# Fitting a nanobody to a DUF5615 domain-containing protein

The target is a DUF5615 domain-containing protein from Streptosporangiales, and the binder is a nanobody. Residues are numbered sequentially along each chain as shown.

Target sequence: MNFLVDENLSPRVAELLTKAGHDAVHVRDLQATRAPDTTIMELAVADSRTIISADTDFGALLAHARATEPSVILVRELMELRPPDLVNVILANLEVLEQHLQTGAIAAFTTGGIRVRALPLR

Starting binder sequence: QVQLVESGGGLVQAGGSLRLSCAASGFTFSTSSMYWYRQAPGKEREWVAAILVYLRITEYADSVKGRFTISRDNAKNTVYLQMNSLKPEDTAVYYCYVYRKRMYWGQGTQVTVSA

In silico complex, binder last:
Amino acid sequence: MNFLVDENLSPRVAELLTKAGHDAVHVRDLQATRAPDTTIMELAVADSRTIISADTDFGALLAHARATEPSVILVRELMELRPPDLVNVILANLEVLEQHLQTGAIAAFTTGGIRVRALPLR
Amino acid sequence: QVQLVESGGGLVQAGGSLRLSCAASGFTFSTSSMYWYRQAPGKEREWVAAILVYLRITEYADSVKGRFTISRDNAKNTVYLQMNSLKPEDTAVYYCYVYRKRMYWGQGTQVTVSA
Repeated sequence: MNFLVDENLSPRVAELLTKAGHDAVHVRDLQATRAPDTTIMELAVADSRTIISADTDFGALLAHARATEPSVILVRELMELRPPDLVNVILANLEVLEQHLQTGAIAAFTTGGIRVRALPLR
Repeated sequence: QVQLVESGGGLVQAGGSLRLSCAASGFTFSTSSMYWYRQAPGKEREWVAAILVYLRITEYADSVKGRFTISRDNAKNTVYLQMNSLKPEDTAVYYCYVYRKRMYWGQGTQVTVSA
């Protein structure tokens, strides 16, 4: 899968996803570390990337725009995990999530499980 | 092959105005979001402004909001940055940028704002 890892996550997350056979870049690799979330969304759309971020504001942006893309993986509740552990949690669940993320979804990883909402949001 | 060519830089007194242009070729311009970045001496390159095609909005760094305006002319394959009320801290090389599978940069145009 194609990923864009947001600034609030370590570049190591993108490196580990790439080692696992995915195409992942970090926003600093696109010179976007101080860009607003709307620009991050546009960069993700431009290259068909799923955003991985701790920033829950992407949900509001997607809802306001009635957007069907980009898909977003929210990991705010998992920020205590070190990058290898965070990546392992994502990878362990990608088989279940991949079809949702390819058609447009927000997948929020919580301590109690994963919540998936299809895009566009109401 | 993607090419971006900036122009319109120069020396201007504080409070003055400049309009930068970026001529684009080698890709479908009308469906591509376009961006301006700048790099001051001894500093990292920073995002300044964007004109977004998917969301159909413009965005600006806090330091330039209300002073700079990004625009585009799809018939001329050109993106513009109108810079008003220029300050010495706006002194930088200004770059046009597009992301299409990879980053493409122009060569930059120098803007120098004297006190």

Every structure, contact and effect on binding described here comes from computer prediction, and none has been measured in a laboratory.

## L52->K

With respect to the target, is the L52->K variant of the binder predicted to bind more tightly than the best design so far, which here is the starting design? No; predicted binding is weaker, and the starting design stands. Residue 52 lies in CDR2, the second of the nanobody's three binding loops. The binder's L52 rests against T38 and E42 on a target helix. The model cannot place K52 with any certainty. A likely reason is that a greasy side chain suits this contact, while a charged one is costly to bury, even with the acidic E42 nearby.

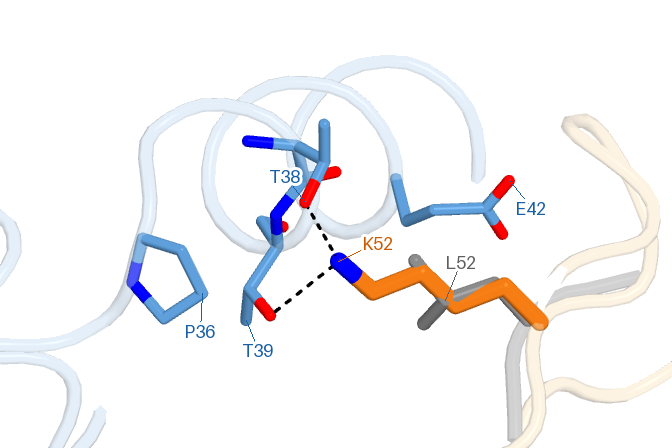
Close-up of L52->K, with the old side chain in gray, the new one in orange, and target residues P36, T38, T39 and E42 in blue. These views use one predicted model apiece and draw its polar contacts as dashes; only those that persist from model to model count as bonds in the text.

## Y54->Q with Y99->E

Give a verdict on Y54->Q combined with Y99->E: tighter, looser or same predicted binding? Looser, so neither substitution is kept. In CDR2, the binder's Y54 lies against target residues E42, V45, A67 and E69, and its side chain hydrogen-bonds to the backbone of T68 and E69. In CDR3, Y99 sits against L30, L43 and D47 and hydrogen-bonds to D47 and R49. Neither replacement is placed with confidence. Putting the acidic E99 near the acidic D47 probably invites repulsion, but the two changes came together, so the loss can't be divided between them.

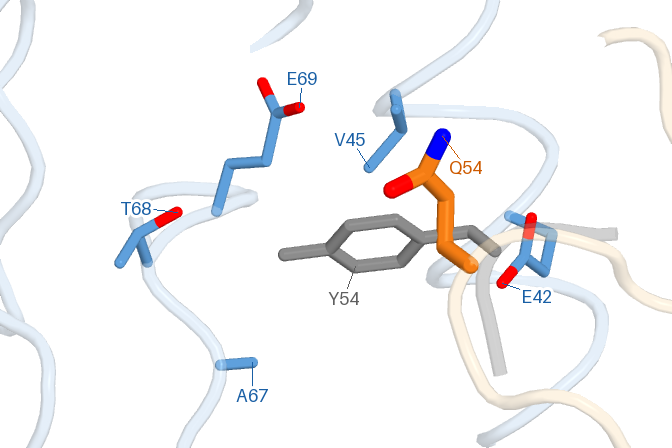
Close-up of Y54->Q, with target residues E42, V45, A67, T68 and E69.

## L55->M with M103->P

Could you be kind and say whether, after L55->M and M103->P, the binder is predicted to attach to the target better than before? Yes, it is expected to attach better, and both substitutions are carried forward. In CDR2, L55 touches target residues T38, M41 and E42; M55 keeps only M41, along with the backbone hydrogen bond to E42. In CDR3, M103 touches D29 and L30, while P103 keeps L30 alone. The listed contacts shrink, so they don't explain the gain. Proline's stiffness may help hold the loop, but that is a guess, and the step can't say which substitution matters more.

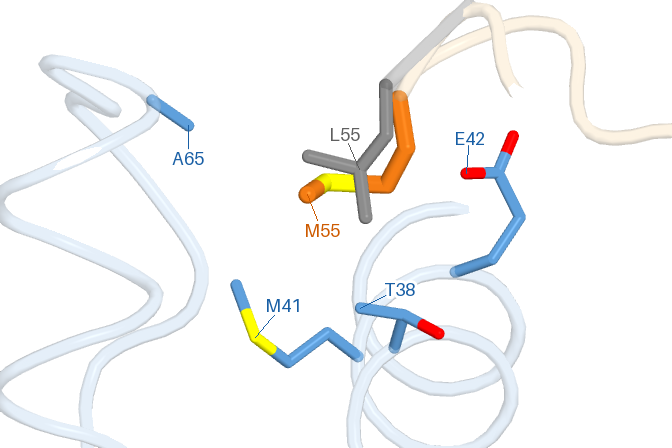
Close-up of L55->M, with target residues T38, M41, E42 and A65.

## Y54->K

Is the Y54->K variant predicted to be a stronger binder? No, it is predicted to be a much weaker one, and Y54 stays. In the best design so far, this CDR2 tyrosine lies against the target's V45 and E69, and its side chain hydrogen-bonds to the backbone of E69. K54 has no dependable position in the model. Lysine might seem attractive beside the acidic E42 and E69, but its charge apparently doesn't replace what the aromatic ring and hydroxyl provide.

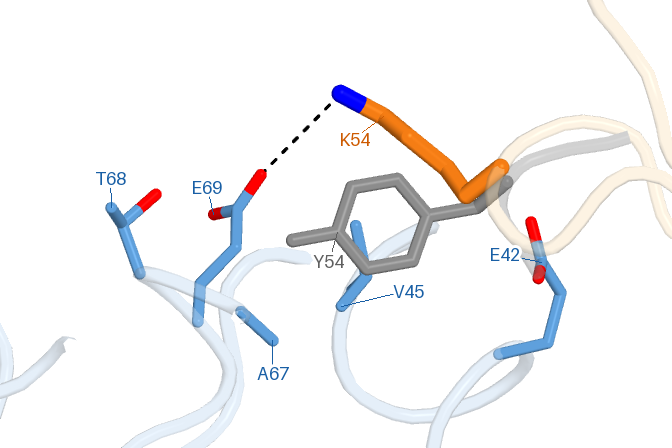
Close-up of Y54->K, with target residues E42, V45, A67, T68 and E69.

## Y35->W

Briefly: Y35->W and predicted binding? Improves it, and W35 joins the best design so far. Residue 35 is in CDR1. The binder's Y35 sits against target residues T39 and L43; W35 keeps both, adds E42 and gains a hydrogen bond to T39. Elsewhere, P103 now reaches Q31, while the binder's Y37 loses its contacts with Q31 and E59 loses a hydrogen bond to the backbone of T39. The larger aromatic surface of tryptophan probably outweighs those losses.

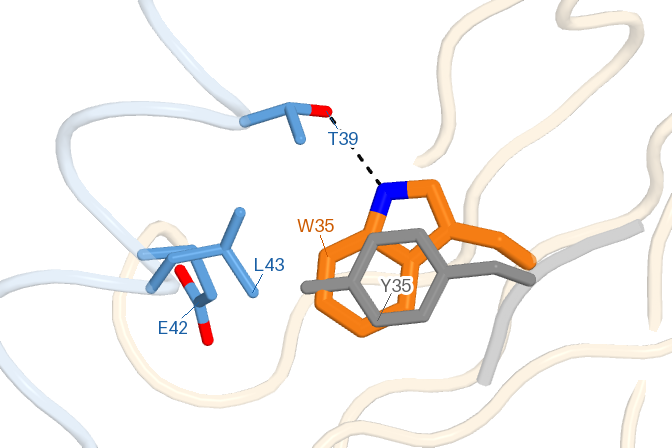
Close-up of Y35->W, with target residues T39, E42 and L43.

## T58->I

Is T58->I likely to make the binder stickier toward the target? Yes, it is predicted to be stickier, and I58 is carried forward. Yet this CDR2 residue has no steady contact with the target, either as threonine or as isoleucine. The contacts therefore don't explain the gain. Any benefit would have to be indirect, perhaps through the binder's own folding, and nothing here shows that.

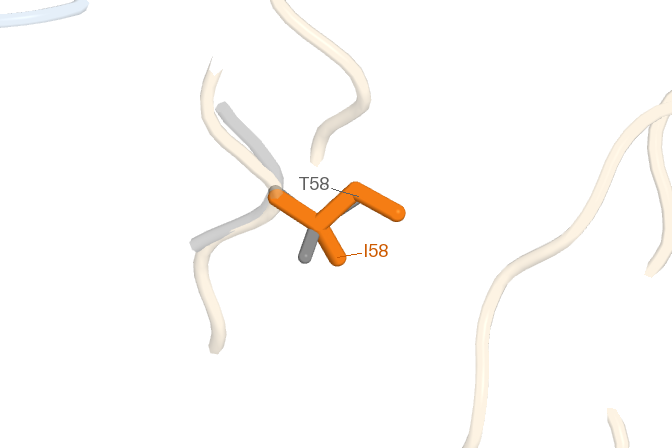
Close-up of T58->I, with no target residue close enough to be drawn.

## Y54->Q with Y99->G

With respect to the target, is the variant carrying Y54->Q and Y99->G predicted to bind more tightly than the best design so far? No; binding is predicted to be weaker, and both tyrosines stay. Q54 keeps the backbone hydrogen bond to the target's E42 and touches E42 and V45, but loses E69 altogether. G99, with no side chain to offer, is left with only marginal contact with L43 and A46, where Y99 also engages L30 and D47. A new backbone hydrogen bond from the binder's K101 to D47 doesn't make up the difference. Lost aromatic contact is a plausible cause, though the share owed to each substitution remains unknown.

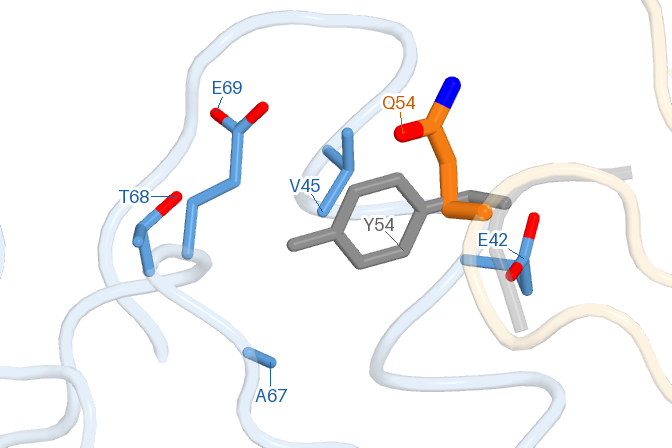
Close-up of Y54->Q, with target residues E42, V45, A67, T68 and E69.

## R56->S

Give a verdict on R56->S: tighter, looser or same predicted binding? About the same, so the best design so far keeps R56. This CDR2 residue makes no steady contact with the target before or after the substitution. Exchanging a large, positively charged side chain for a small, neutral one removes nothing visible from the interface, which fits the flat result.

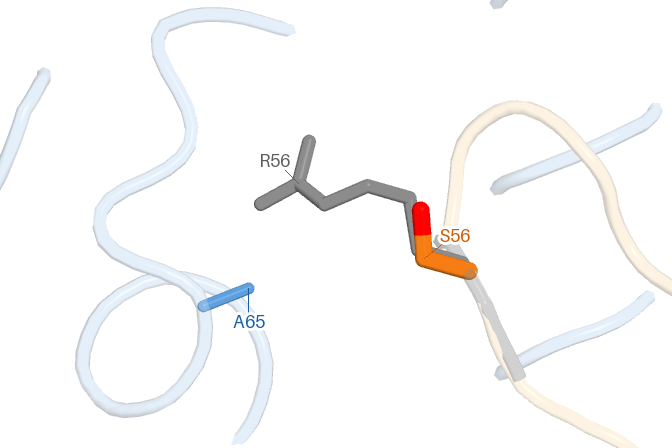
Close-up of R56->S, with target residue A65.

## Y54->L

Could you be kind and say whether, after Y54->L, the binder is predicted to attach to the target better than before? No, it is expected to attach less well, and Y54 is retained. L54 keeps the backbone hydrogen bond to the target's E42 and rests against E42 and V45. It loses E69, including the hydrogen bond that the tyrosine side chain makes to that residue's backbone. Leucine is greasy but has no hydroxyl, so it can't restore that bond. The binder's E44 also loses its salt bridge with R34, which may add to the cost.

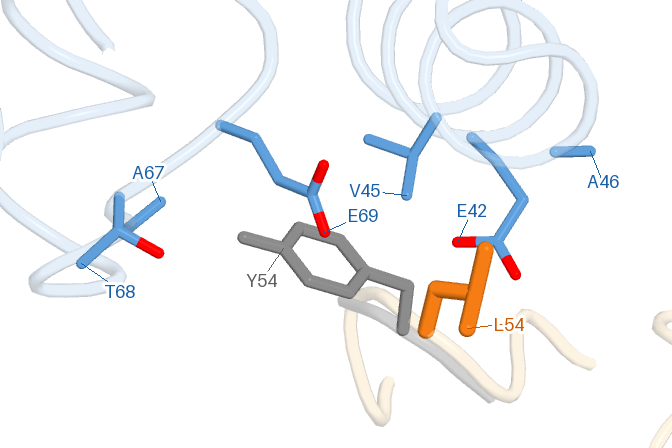
Close-up of Y54->L, with target residues E42, V45, A46, A67, T68 and E69.

## K101->Y

Is the K101->Y variant predicted to be a stronger binder? No, it is predicted to be far weaker, and K101 stays. This CDR3 residue makes only fringe contact with the target's D47, and so does its replacement. The contacts hardly change and can't account for so large a loss. One possible factor is charge: lysine is positive and D47 is negative, an attraction that tyrosine gives up.

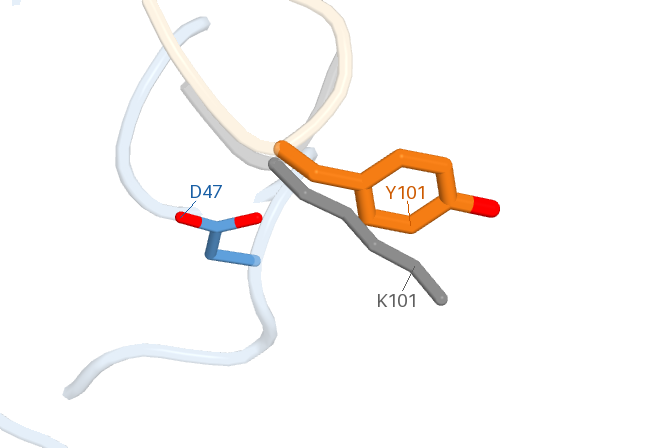
Close-up of K101->Y, with target residue D47.

## Y99->I

Briefly: Y99->I and predicted binding? Impairs it badly, so the CDR3 tyrosine remains. Y99 lies against the target's L30, L43, A46 and D47 and hydrogen-bonds to D47. The model gives I99 no reliable placement. Isoleucine is greasy enough for L30 and L43, but it has neither an aromatic ring nor a hydroxyl, and greasiness alone seems not to be enough.

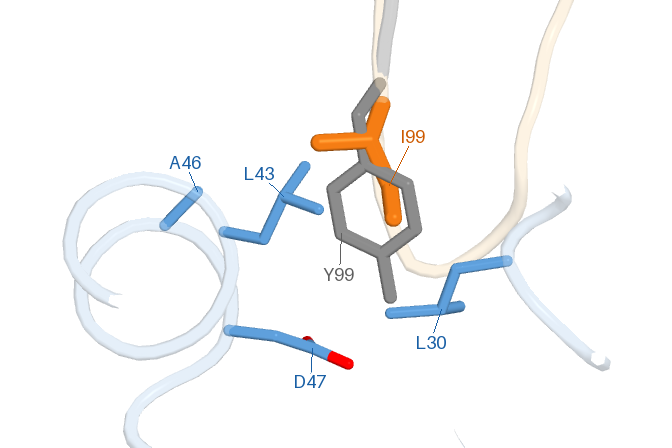
Close-up of Y99->I, with target residues L30, L43, A46 and D47.

## Y97->A

Is Y97->A likely to make the binder stickier toward the target? No, it is predicted to be much less sticky, and Y97 is kept. This CDR3 tyrosine uses its side chain to hydrogen-bond to the backbone of the target's L30. A97 has no steady contact at all. Alanine's small side chain can't form a hydrogen bond, so losing that link is the likely reason.

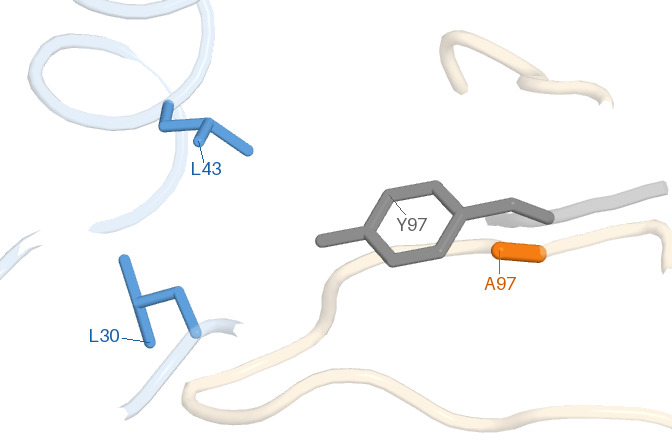
Close-up of Y97->A, with target residues L30 and L43.

## W35->N

With respect to the target, is the W35->N variant predicted to bind more tightly than the best design so far? No; predicted binding is far weaker, and W35 stays in CDR1. The tryptophan touches the target's T39, E42 and L43 and hydrogen-bonds to T39. N35 can't be placed with confidence. Asparagine can form hydrogen bonds, but it is small and polar, so the missing aromatic surface is the probable cost.

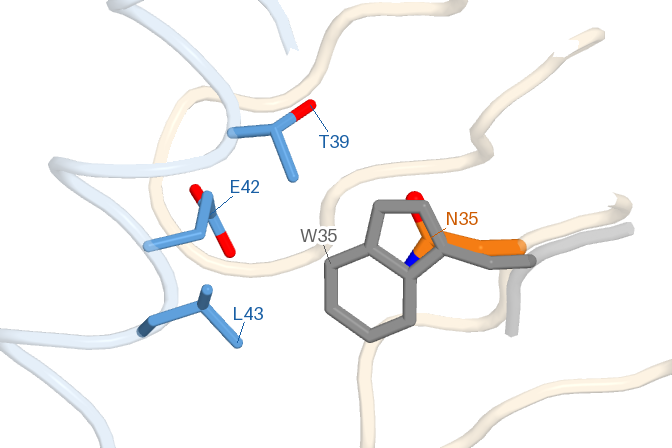
Close-up of W35->N, with target residues T39, E42 and L43.

## P103->S

Give a verdict on P103->S: tighter, looser or same predicted binding? Much looser, so P103 stays in CDR3. The proline rests against the target's L30 and Q31, whereas S103 has no trustworthy position. Serine is smaller, more polar and more flexible, and probably makes a poorer partner for the greasy L30.

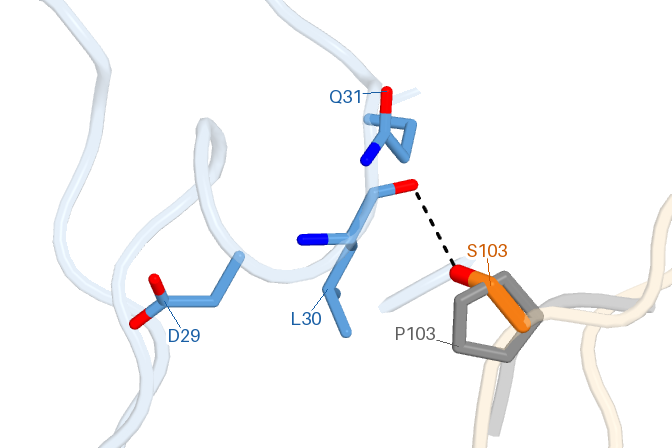
Close-up of P103->S, with target residues D29, L30 and Q31.

## Y99->F

Could you be kind and say whether, after Y99->F, the binder is predicted to attach to the target better than before? No, it is expected to attach far less well, and Y99 remains. F99 still lies against the target's L30, L43 and D47, but it loses A46 and the hydrogen bond to D47. Phenylalanine is tyrosine without the hydroxyl, so this comparison suggests that the hydroxyl matters greatly here.

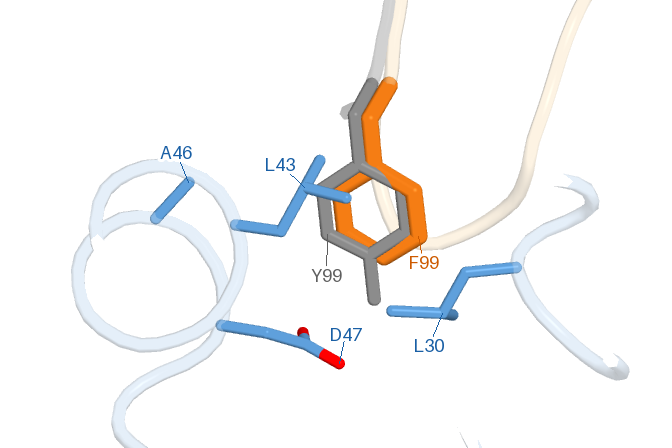
Close-up of Y99->F, with target residues L30, L43, A46 and D47.

## Y99->T

Is the Y99->T variant predicted to be a stronger binder? No, it is predicted to be far weaker, and Y99 stays. T99 touches only the target's L43, and a new backbone hydrogen bond from K101 to D47 doesn't rescue the design. Threonine has a hydroxyl but no ring, and is probably too small to cover the same surface.

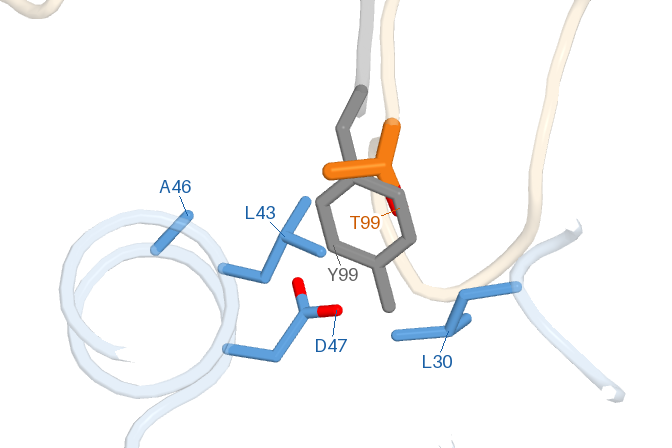
Close-up of Y99->T, with target residues L30, L43, A46 and D47.

## S33->T

Briefly: S33->T and predicted binding? Impairs it severely, so S33 is kept. This CDR1 serine hydrogen-bonds to the target's E42 and rests against it. T33 keeps the hydrogen bond but loses the rest of the contact. The extra methyl group may fit poorly, though so small a change in contacts doesn't really explain so large a loss.

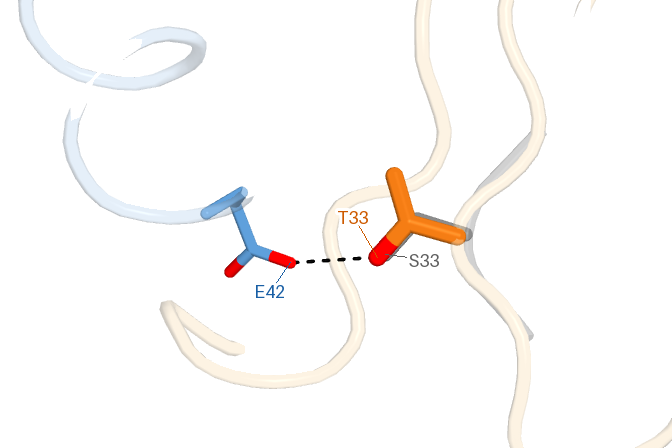
Close-up of S33->T, with target residue E42.

## The best design overall

The best design overall carries Y35->W, L55->M, T58->I and M103->P. It is predicted to bind far better than the starting design, although the model is only moderately confident in its interface.

Final binder sequence: QVQLVESGGGLVQAGGSLRLSCAASGFTFSTSSMWWYRQAPGKEREWVAAILVYMRIIEYADSVKGRFTISRDNAKNTVYLQMNSLKPEDTAVYYCYVYRKRPYWGQGTQVTVSA

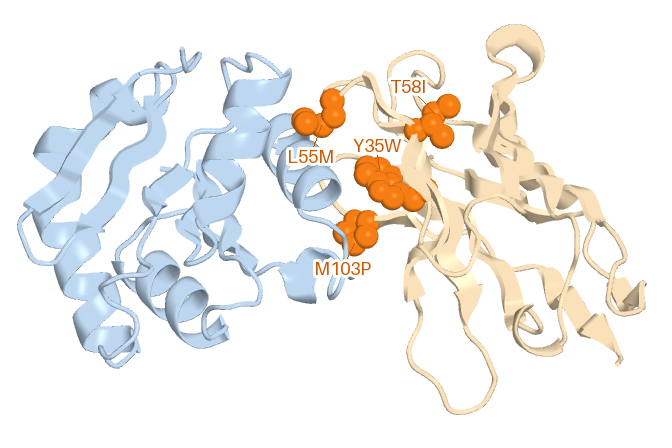
The whole final complex, with the target in pale blue, the binder in pale orange, and the side chains that differ from the start as orange spheres.

## What this target wants from a binder

The predictions favor a binder that covers the target's helical surface around T38, T39, E42, L43 and D47 with aromatic and greasy side chains, and adds hydrogen bonds at its edges.

Position 99 is the most thoroughly tested. It appears to need tyrosine's ring and hydroxyl together: phenylalanine lacks the hydroxyl, threonine lacks the ring, isoleucine lacks both, and all three are predicted to be far worse. Glutamate and glycine also lose there, but only alongside Y54->Q. Position 54 likewise favors tyrosine, which reaches E69; leucine and lysine each fail alone, while glutamine was tried only in pairs.

At position 35, a large aromatic is favored, with tryptophan ahead of tyrosine and asparagine far behind. Position 97 wants a side chain that can hydrogen-bond to the backbone of L30, as tyrosine does. Position 52 favors a greasy residue over lysine. Position 103 favors proline over serine, but proline's advantage over methionine is less certain because it arrived with L55->M. Serine at 33 and lysine at 101 are best left alone, though the contacts only partly show why.

Positions 56 and 58 lie off the interface. The first tolerates change, while the second gains from isoleucine for reasons the contacts don't reveal.

What to avoid, then, is trimming the aromatic residues, putting charge where L52 or Y54 sits, and assuming that a surviving contact means surviving affinity: F99 and T33 both keep much of theirs and are still predicted to bind far less well.